Mutations in a minibinder against an SRPBCC family protein

Target, an SRPBCC family protein from Actinomycetota: MRNVRVERTLAVDRSSVWAVLADYPNIADWNHGLKKSYAIGDATEGVGAQRQTELVPAGAMRETVVEWVPEEKMVIAIDEIEKMPVKQARMTFTLSGDETTVVAMTYEYEPKGGASRFHSGADTRPADEQGFQRFHRLSGASRPGQSNRLTKTAARP

Starting binder, 63 residues: MKKLQEFYDGDDKVVIYGDGDEGVAELHVNDKVVMKIYLDKDDDVSYFIMYLLIMQFYRLPPQ

Predicted complex (target, then binder):
Amino acid sequence: MRNVRVERTLAVDRSSVWAVLADYPNIADWNHGLKKSYAIGDATEGVGAQRQTELVPAGAMRETVVEWVPEEKMVIAIDEIEKMPVKQARMTFTLSGDETTVVAMTYEYEPKGGASRFHSGADTRPADEQGFQRFHRLSGASRPGQSNRLTKTAARP
Amino acid sequence: MKKLQEFYDGDDKVVIYGDGDEGVAELHVNDKVVMKIYLDKDDDVSYFIMYLLIMQFYRLPPQ
Repeated sequence: MRNVRVERTLAVDRSSVWAVLADYPNIADWNHGLKKSYAIGDATEGVGAQRQTELVPAGAMRETVVEWVPEEKMVIAIDEIEKMPVKQARMTFTLSGDETTVVAMTYEYEPKGGASRFHSGADTRPADEQGFQRFHRLSGASRPGQSNRLTKTAARP
Repeated sequence: MKKLQEFYDGDDKVVIYGDGDEGVAELHVNDKVVMKIYLDKDDDVSYFIMYLLIMQFYRLPPQ
């Protein structure tokens, strides 16, 4: 099981951060990496709530809550993954603090077969530039006059 | 760890540091680090997941 971990400190109280995460089916309303999200079934919060998400520009995931501790922790099992190099995943949100919130996010995942092969260092990373361009286009909508074109530059020694 | 790559878009950038095994990335917005991303391995799949998390969560909370 591989992982990527993120930690952010937000100048927002913990209850308010939780309220954003807890609006479970509507993640695409604020998450601009997703073009669509909607509930699967009747449950919209708590353990067993399911949502379908569709990624910009392509890809899809089914996301099921498996742990729900208000204002503290949410664990989401991710499956039925389409057009991504991942077989299955689990996202864990952990909140701490009070008037200032530390959000810890752990994305645990199983890569698809062949993704861990260690042959040549050929340029077979087609998503890196496209991924960052999608990020910029979404954030650049609030920044008039900015270029929407991503420029990828290797760090100079 | 050593700086491996930078990706720029206007004033924003992602800087990736690695040691050939693990990685750490920083999202810089307006010259401030707003997100730190820890990669258990610095490879293509982890970079994909990193970008996914950036795209999904850089605007938490919503503006």

In the starting model, the binder's fourth strand paired with the target strand running from N3 to R8. The binder's helix lay against a largely hydrophobic surface that included target V4, V6, M84, P85, Y107 and Y109, and its C-terminal loop reached target L10, V20, L21 and W30. All structures and binding outcomes described here were computed, not measured. The starting binder served as the first lead.

1. D44E, Y58F and L60V together were predicted to weaken binding greatly. In the loop, F58 lacked the hydroxyl for a hydrogen bond to target S139. The shorter V60 kept target W30 but lost V20, L21 and a backbone hydrogen bond to R8. Helix residue E44 made no stable contact, and the binder shifted. The loop losses probably contributed.

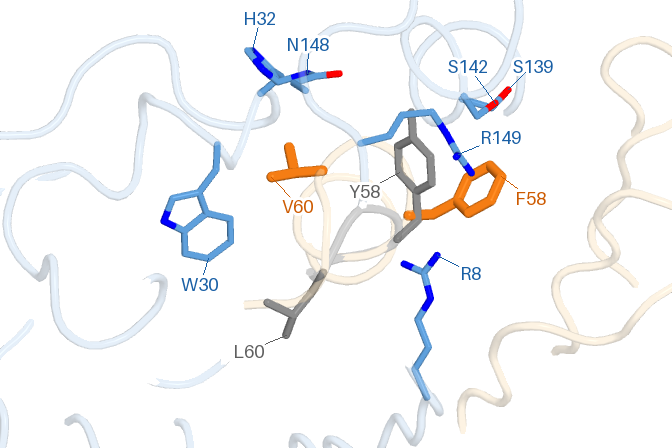
L60V and Y58F near target R8, W30 and S139, with the old binder overlaid on the new pose (old side chains gray, new ones orange, target residues blue). Dashes in these pictures mark polar contacts in a single prediction; the description keeps to bonds found in a majority of the models.

2. The helix mutant D44E/F48Y was inferior to the current lead by the score. Binder residue 44 no longer sat beside the like charge of target D128, and Y48 rested on target M84 and P85 as phenylalanine had. These contacts did not explain the decline.

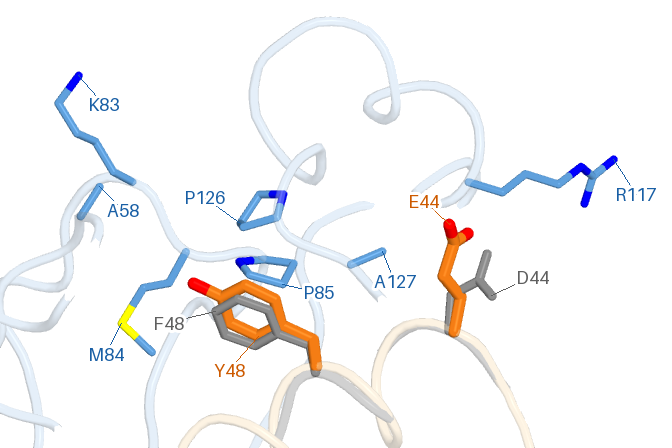
F48Y and D44E, with target K83, M84, P85 and R117.

3. Combining D9A, F48W and R59Y gave a mutant far inferior by the score, with no reliable placement on the target. Previously, first-strand D9 had hydrogen-bonded to target H136, F48 had met target M84 and P85, and loop residue R59 had touched target H32. No single mutation could be blamed.

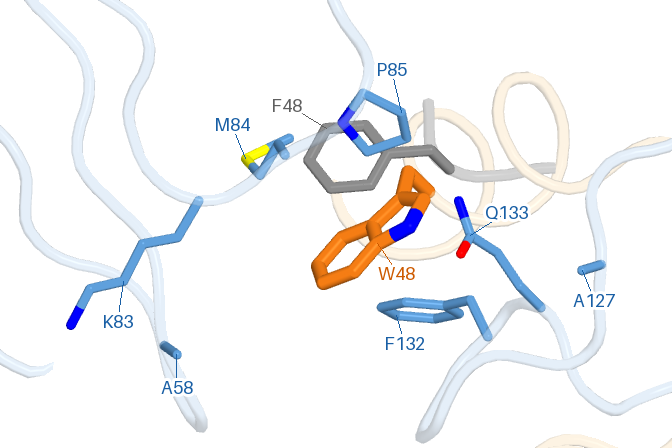
F48W, with target M84, P85 and F132.

4. K3E, L27I and P61T were predicted to weaken binding. First-strand residue 3 had little contact either way, but third-strand residue 27 lost target F135. Polar T61 only grazed target L10 and V12, which the proline ring had covered. The pose moved, and reduced hydrophobic contact was a plausible cause of the decline.

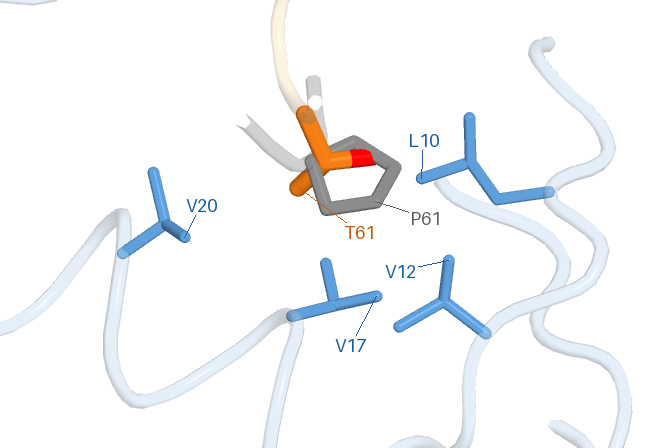
P61T, with target L10, V12, V17 and V20.

5. With K3E, D9N and F57R, predicted binding weakened sharply and the binder could not be placed reliably. F57, at the end of the helix, had sat among target W30, M91, F93 and M105. Burying a charge there would be costly, making arginine the likeliest cause, although it was not tested alone.

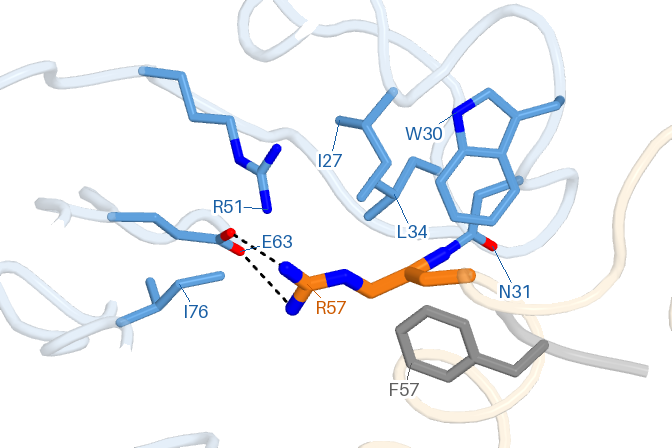
F57R, with target I27, W30, N31 and L34.

6. D44P with F57Y was predicted to strengthen binding, and this mutant became the current lead. Proline, which suits the start of a helix, replaced the acid near target D128 and contacted target S116 and H119. Y57 kept the same hydrophobic pocket and backbone bond to target R8. As the pose shifted, binder D43 gained a hydrogen bond to target Y109, while binder D40 lost its bonds to target N3. The two mutations' contributions could not be separated.

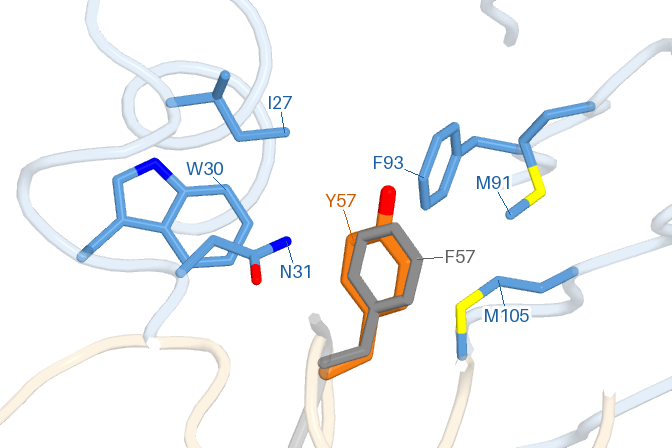
F57Y, with target W30, M91, F93 and M105.

7. D9N, F48E and R59K left the score essentially unchanged, and the lead was retained. Binder positions 9 and 59 made at most glancing contacts before and after. E48 lost target M84 but still touched P85, suggesting that this helix position could tolerate a long polar side chain.

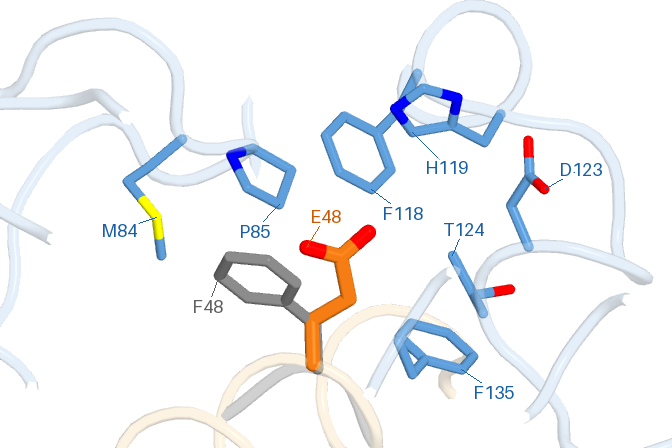
F48E, with target M84, P85 and F118.

8. The P44D/Y47P mutant was far inferior by the score and had no dependable pose. Binder P44 had contacted target S116 and H119, whereas Y47 had lacked a stable partner. Because aspartate at 44 had allowed docking in the starting binder, suspicion fell more on P47, which could disrupt backbone hydrogen bonding within the helix.

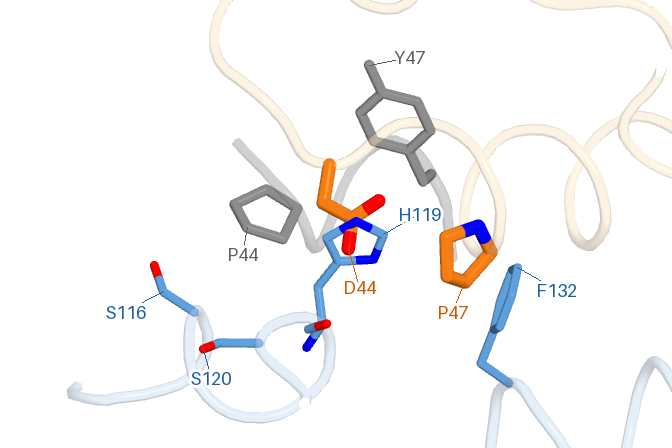
Y47P and P44D overlaid on the earlier design's pose, with target S116, H119, S120 and F132.

9. F48Y, L52M and L60F gave a mutant superior by the score, and all three were carried forward. Y48 kept target M84 and P85. In the helix, flexible M52 settled against target L55 and Y107, where leucine had made only marginal contact. F60 added target L10 and V17 to the existing V20, L21 and W30. The pose shifted, and fuller hydrophobic packing plausibly explained the gain. F48Y had also appeared in the inferior mutant 2, so its own effect remained unclear.

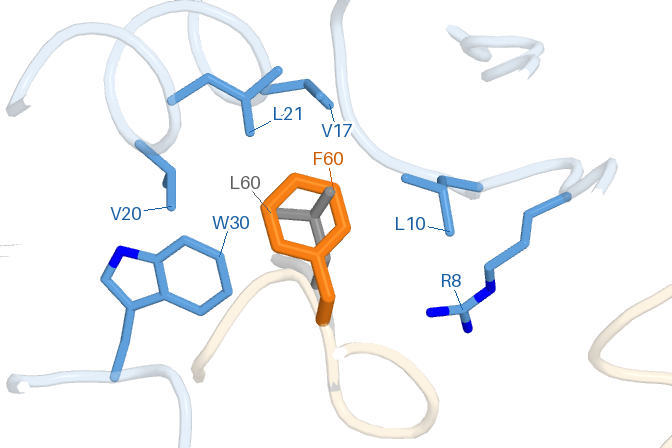
L60F, with target L10, V17, V20, L21 and W30.

10. Y8S and D43N had no appreciable effect on predicted binding and were not kept. First-strand Y8 had only brushed target S142, and serine made no lasting contact. In the loop before the helix, neutral N43 gave up a salt bridge to target R2 but kept the hydrogen bond to target Y109, suggesting that the charge was dispensable here.

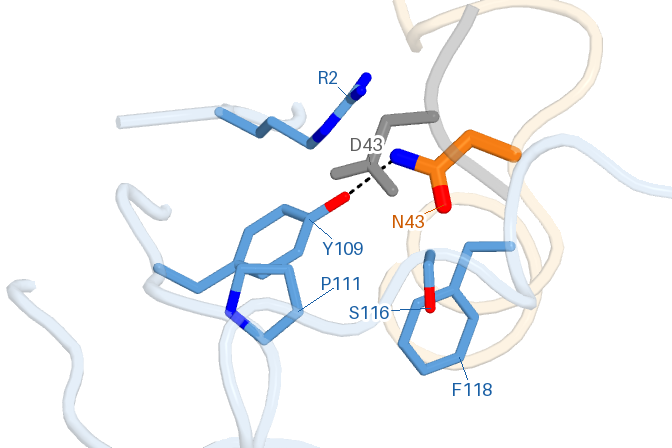
D43N, with target R2 and Y109.

11. D40P, S46A and M55R were predicted to strengthen binding, and the mutant became the current lead. Loop residue P40 lay against target R2 in place of a salt bridge. Helix-favoring A46 only skimmed target V4 and Y109, and the backbone bond from this position to Y109 was lost. R55 left target S139 but kept F135 and added a hydrogen bond to the backbone of target V56. The pose shifted. That new bond or a stiffer binder backbone may have helped.

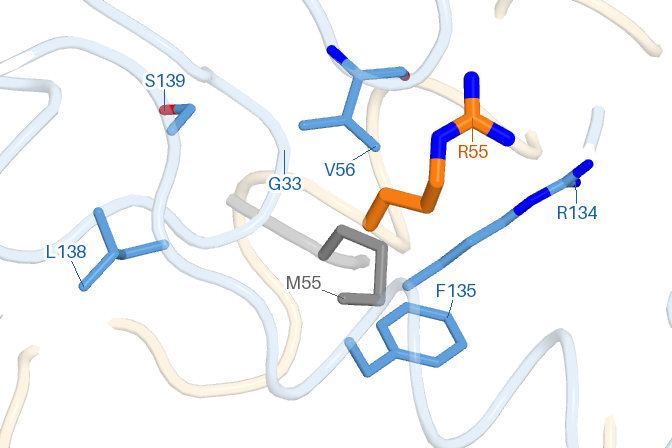
M55R, with target G33, V56, F135 and S139.

12. A mutant carrying E6H, D9S and P62E was level with the current lead by the score and was not adopted. Binder positions 6 and 9 remained off the interface. E62 lost target V20 and only grazed W30, but in the shifted pose binder P61 picked up V20, perhaps compensating.

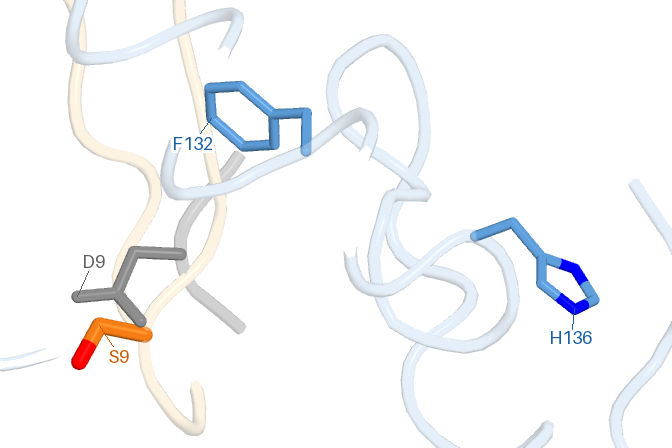
D9S, with target F132 and H136.

13. K36Y, L39T and R59D were predicted to weaken binding severely. In the fourth strand, residue 36 lost its backbone pairing with target E7, and residue 39 left target V4. D59 touched target H32, where arginine had only brushed target R8. Because backbone pairing needs no particular side chain, its loss suggested that the strand had been displaced as the pose changed.

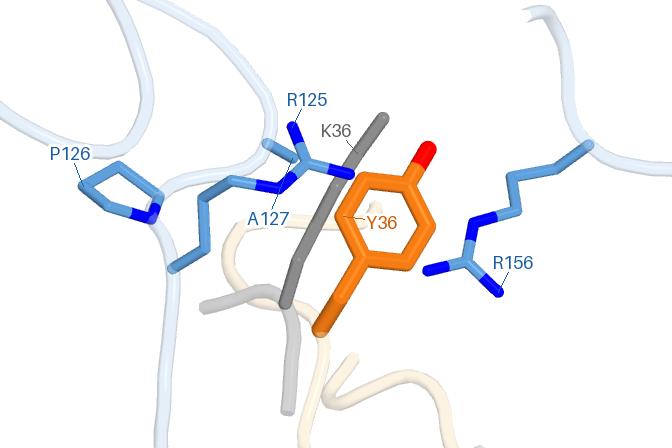
K36Y, with the old binder overlaid on the new pose, near target R125, P126, A127 and R156.

14. The F7E/V45A/I49K mutant was inferior by the score. First-strand E7 kept target F132 but lost F135. In the helix, A45 exchanged target P85, Y109 and A115 for F118, while K49 retained only Y107 of target V4, Y107 and Y109. The pose shifted, and small or charged side chains appeared poorly suited to these nonpolar surfaces.

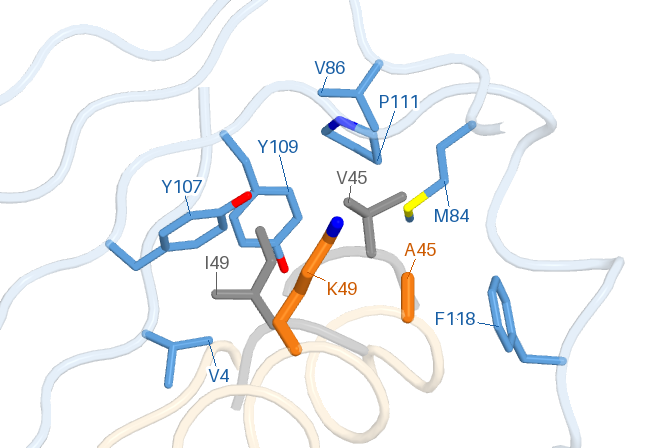
I49K and V45A, with target V4, Y107, Y109 and F118.

15. P40T, I49F and P62L were predicted to weaken binding. T40 kept target R2 and formed hydrogen bonds to target N3, and F49 extended its reach to target M84 and V86. L62 traded target V20 and W30 for V12. The contacts did not readily explain the result, since several were gained and mutant 12 had tolerated losing binder P62.

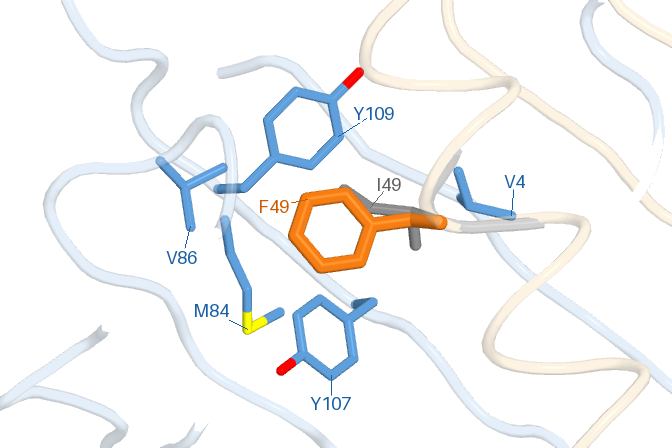
I49F, with target V4, M84, V86, Y107 and Y109.

16. With V34Q, Y48A and Q56S, the score was far inferior to that of the current lead. Fourth-strand Q34 preserved the backbone bond to target R8, but A48 no longer reached target M84 or P85. In the helix, S56 still hydrogen-bonded to target N31 but lost glutamine's packing against target N31, G33 and L34. The pose moved, and the two shortened side chains probably left gaps.

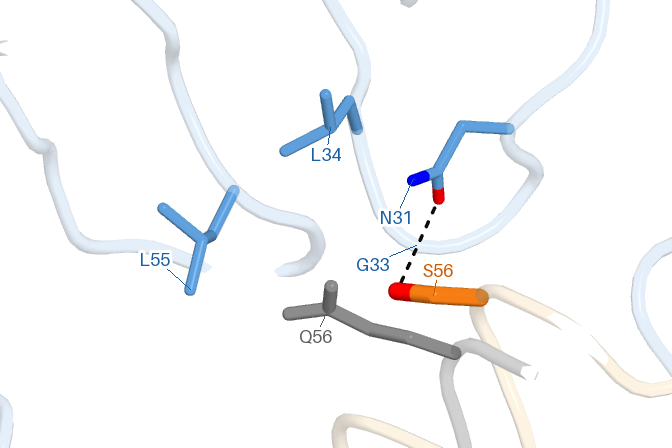
Q56S, with target N31, G33 and L34.

17. Q5F and R55Y left predicted binding about the same, so the lead stood. First-strand F5 reached target F132, H136, L150 and T151, where glutamine had only grazed target R125. Y55 kept target F135, added F132, H136 and S139, and hydrogen-bonded to H136 instead of V56. The shifted pose cost binder V34 its bond to target R8 and binder Q56 its contact with target L34, possibly offsetting the gains.

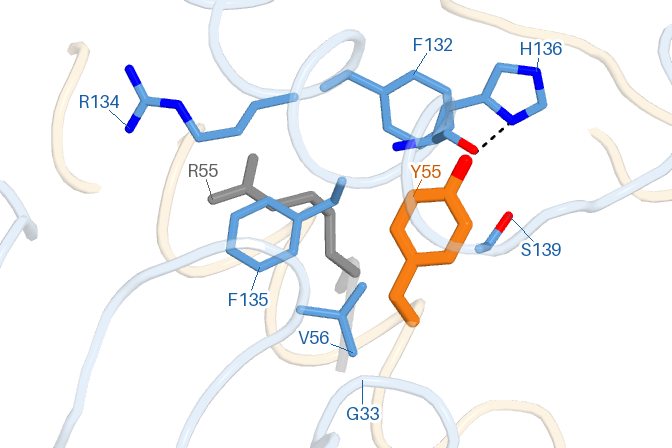
R55Y, with target V56, F132, F135, H136 and S139.

Mutant 11 was the best design overall, carrying D40P, D44P, S46A, F48Y, L52M, M55R, F57Y and L60F. It was far superior to the starting binder by the score, and its interface was predicted with confidence.

Final binder: MKKLQEFYDGDDKVVIYGDGDEGVAELHVNDKVVMKIYLPKDDPVAYYIMYMLIRQYYRFPPQ

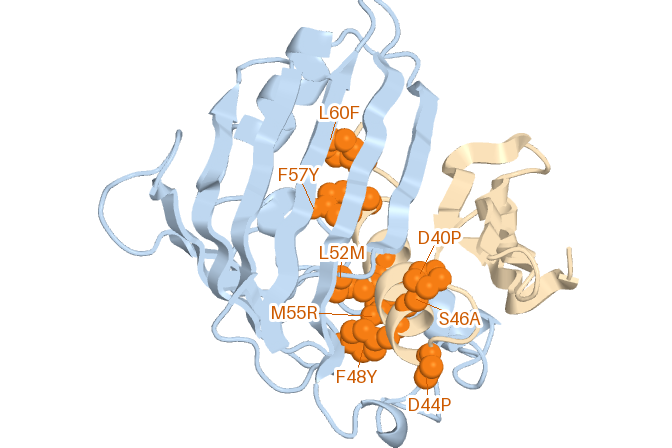
The final complex, with the target pale blue, the binder pale orange and side chains that differ from the start shown as orange spheres.

The predictions favored a binder whose residues 34–39 stayed paired with the target's edge strand, with hydrophobic M35, I37 and L39 covering target V4 and V6. Along the helix, they favored aliphatic V45, I49 and L53 and a methionine at 52, facing the surface around target Y107 and Y109. Binder position 48 suited a side chain long enough to reach target P85, and position 56 a glutamine against target N31 and L34. Aromatic residues suited position 57, beside target W30 and F93, and position 60, among target L10, V17, V20 and L21. The best design also had prolines at 40, 44 and 61 and arginine at 55, whereas binder positions 6, 8 and 9 tolerated polar replacements.

Mutants with a charge at binder position 49 or 57, proline at 47, or shortened side chains at 45, 48, 56 or 60 were disfavored, and extra aromatic contact did not guarantee a predicted gain. Since every mutant combined mutations, these preferences for individual positions remained inferences.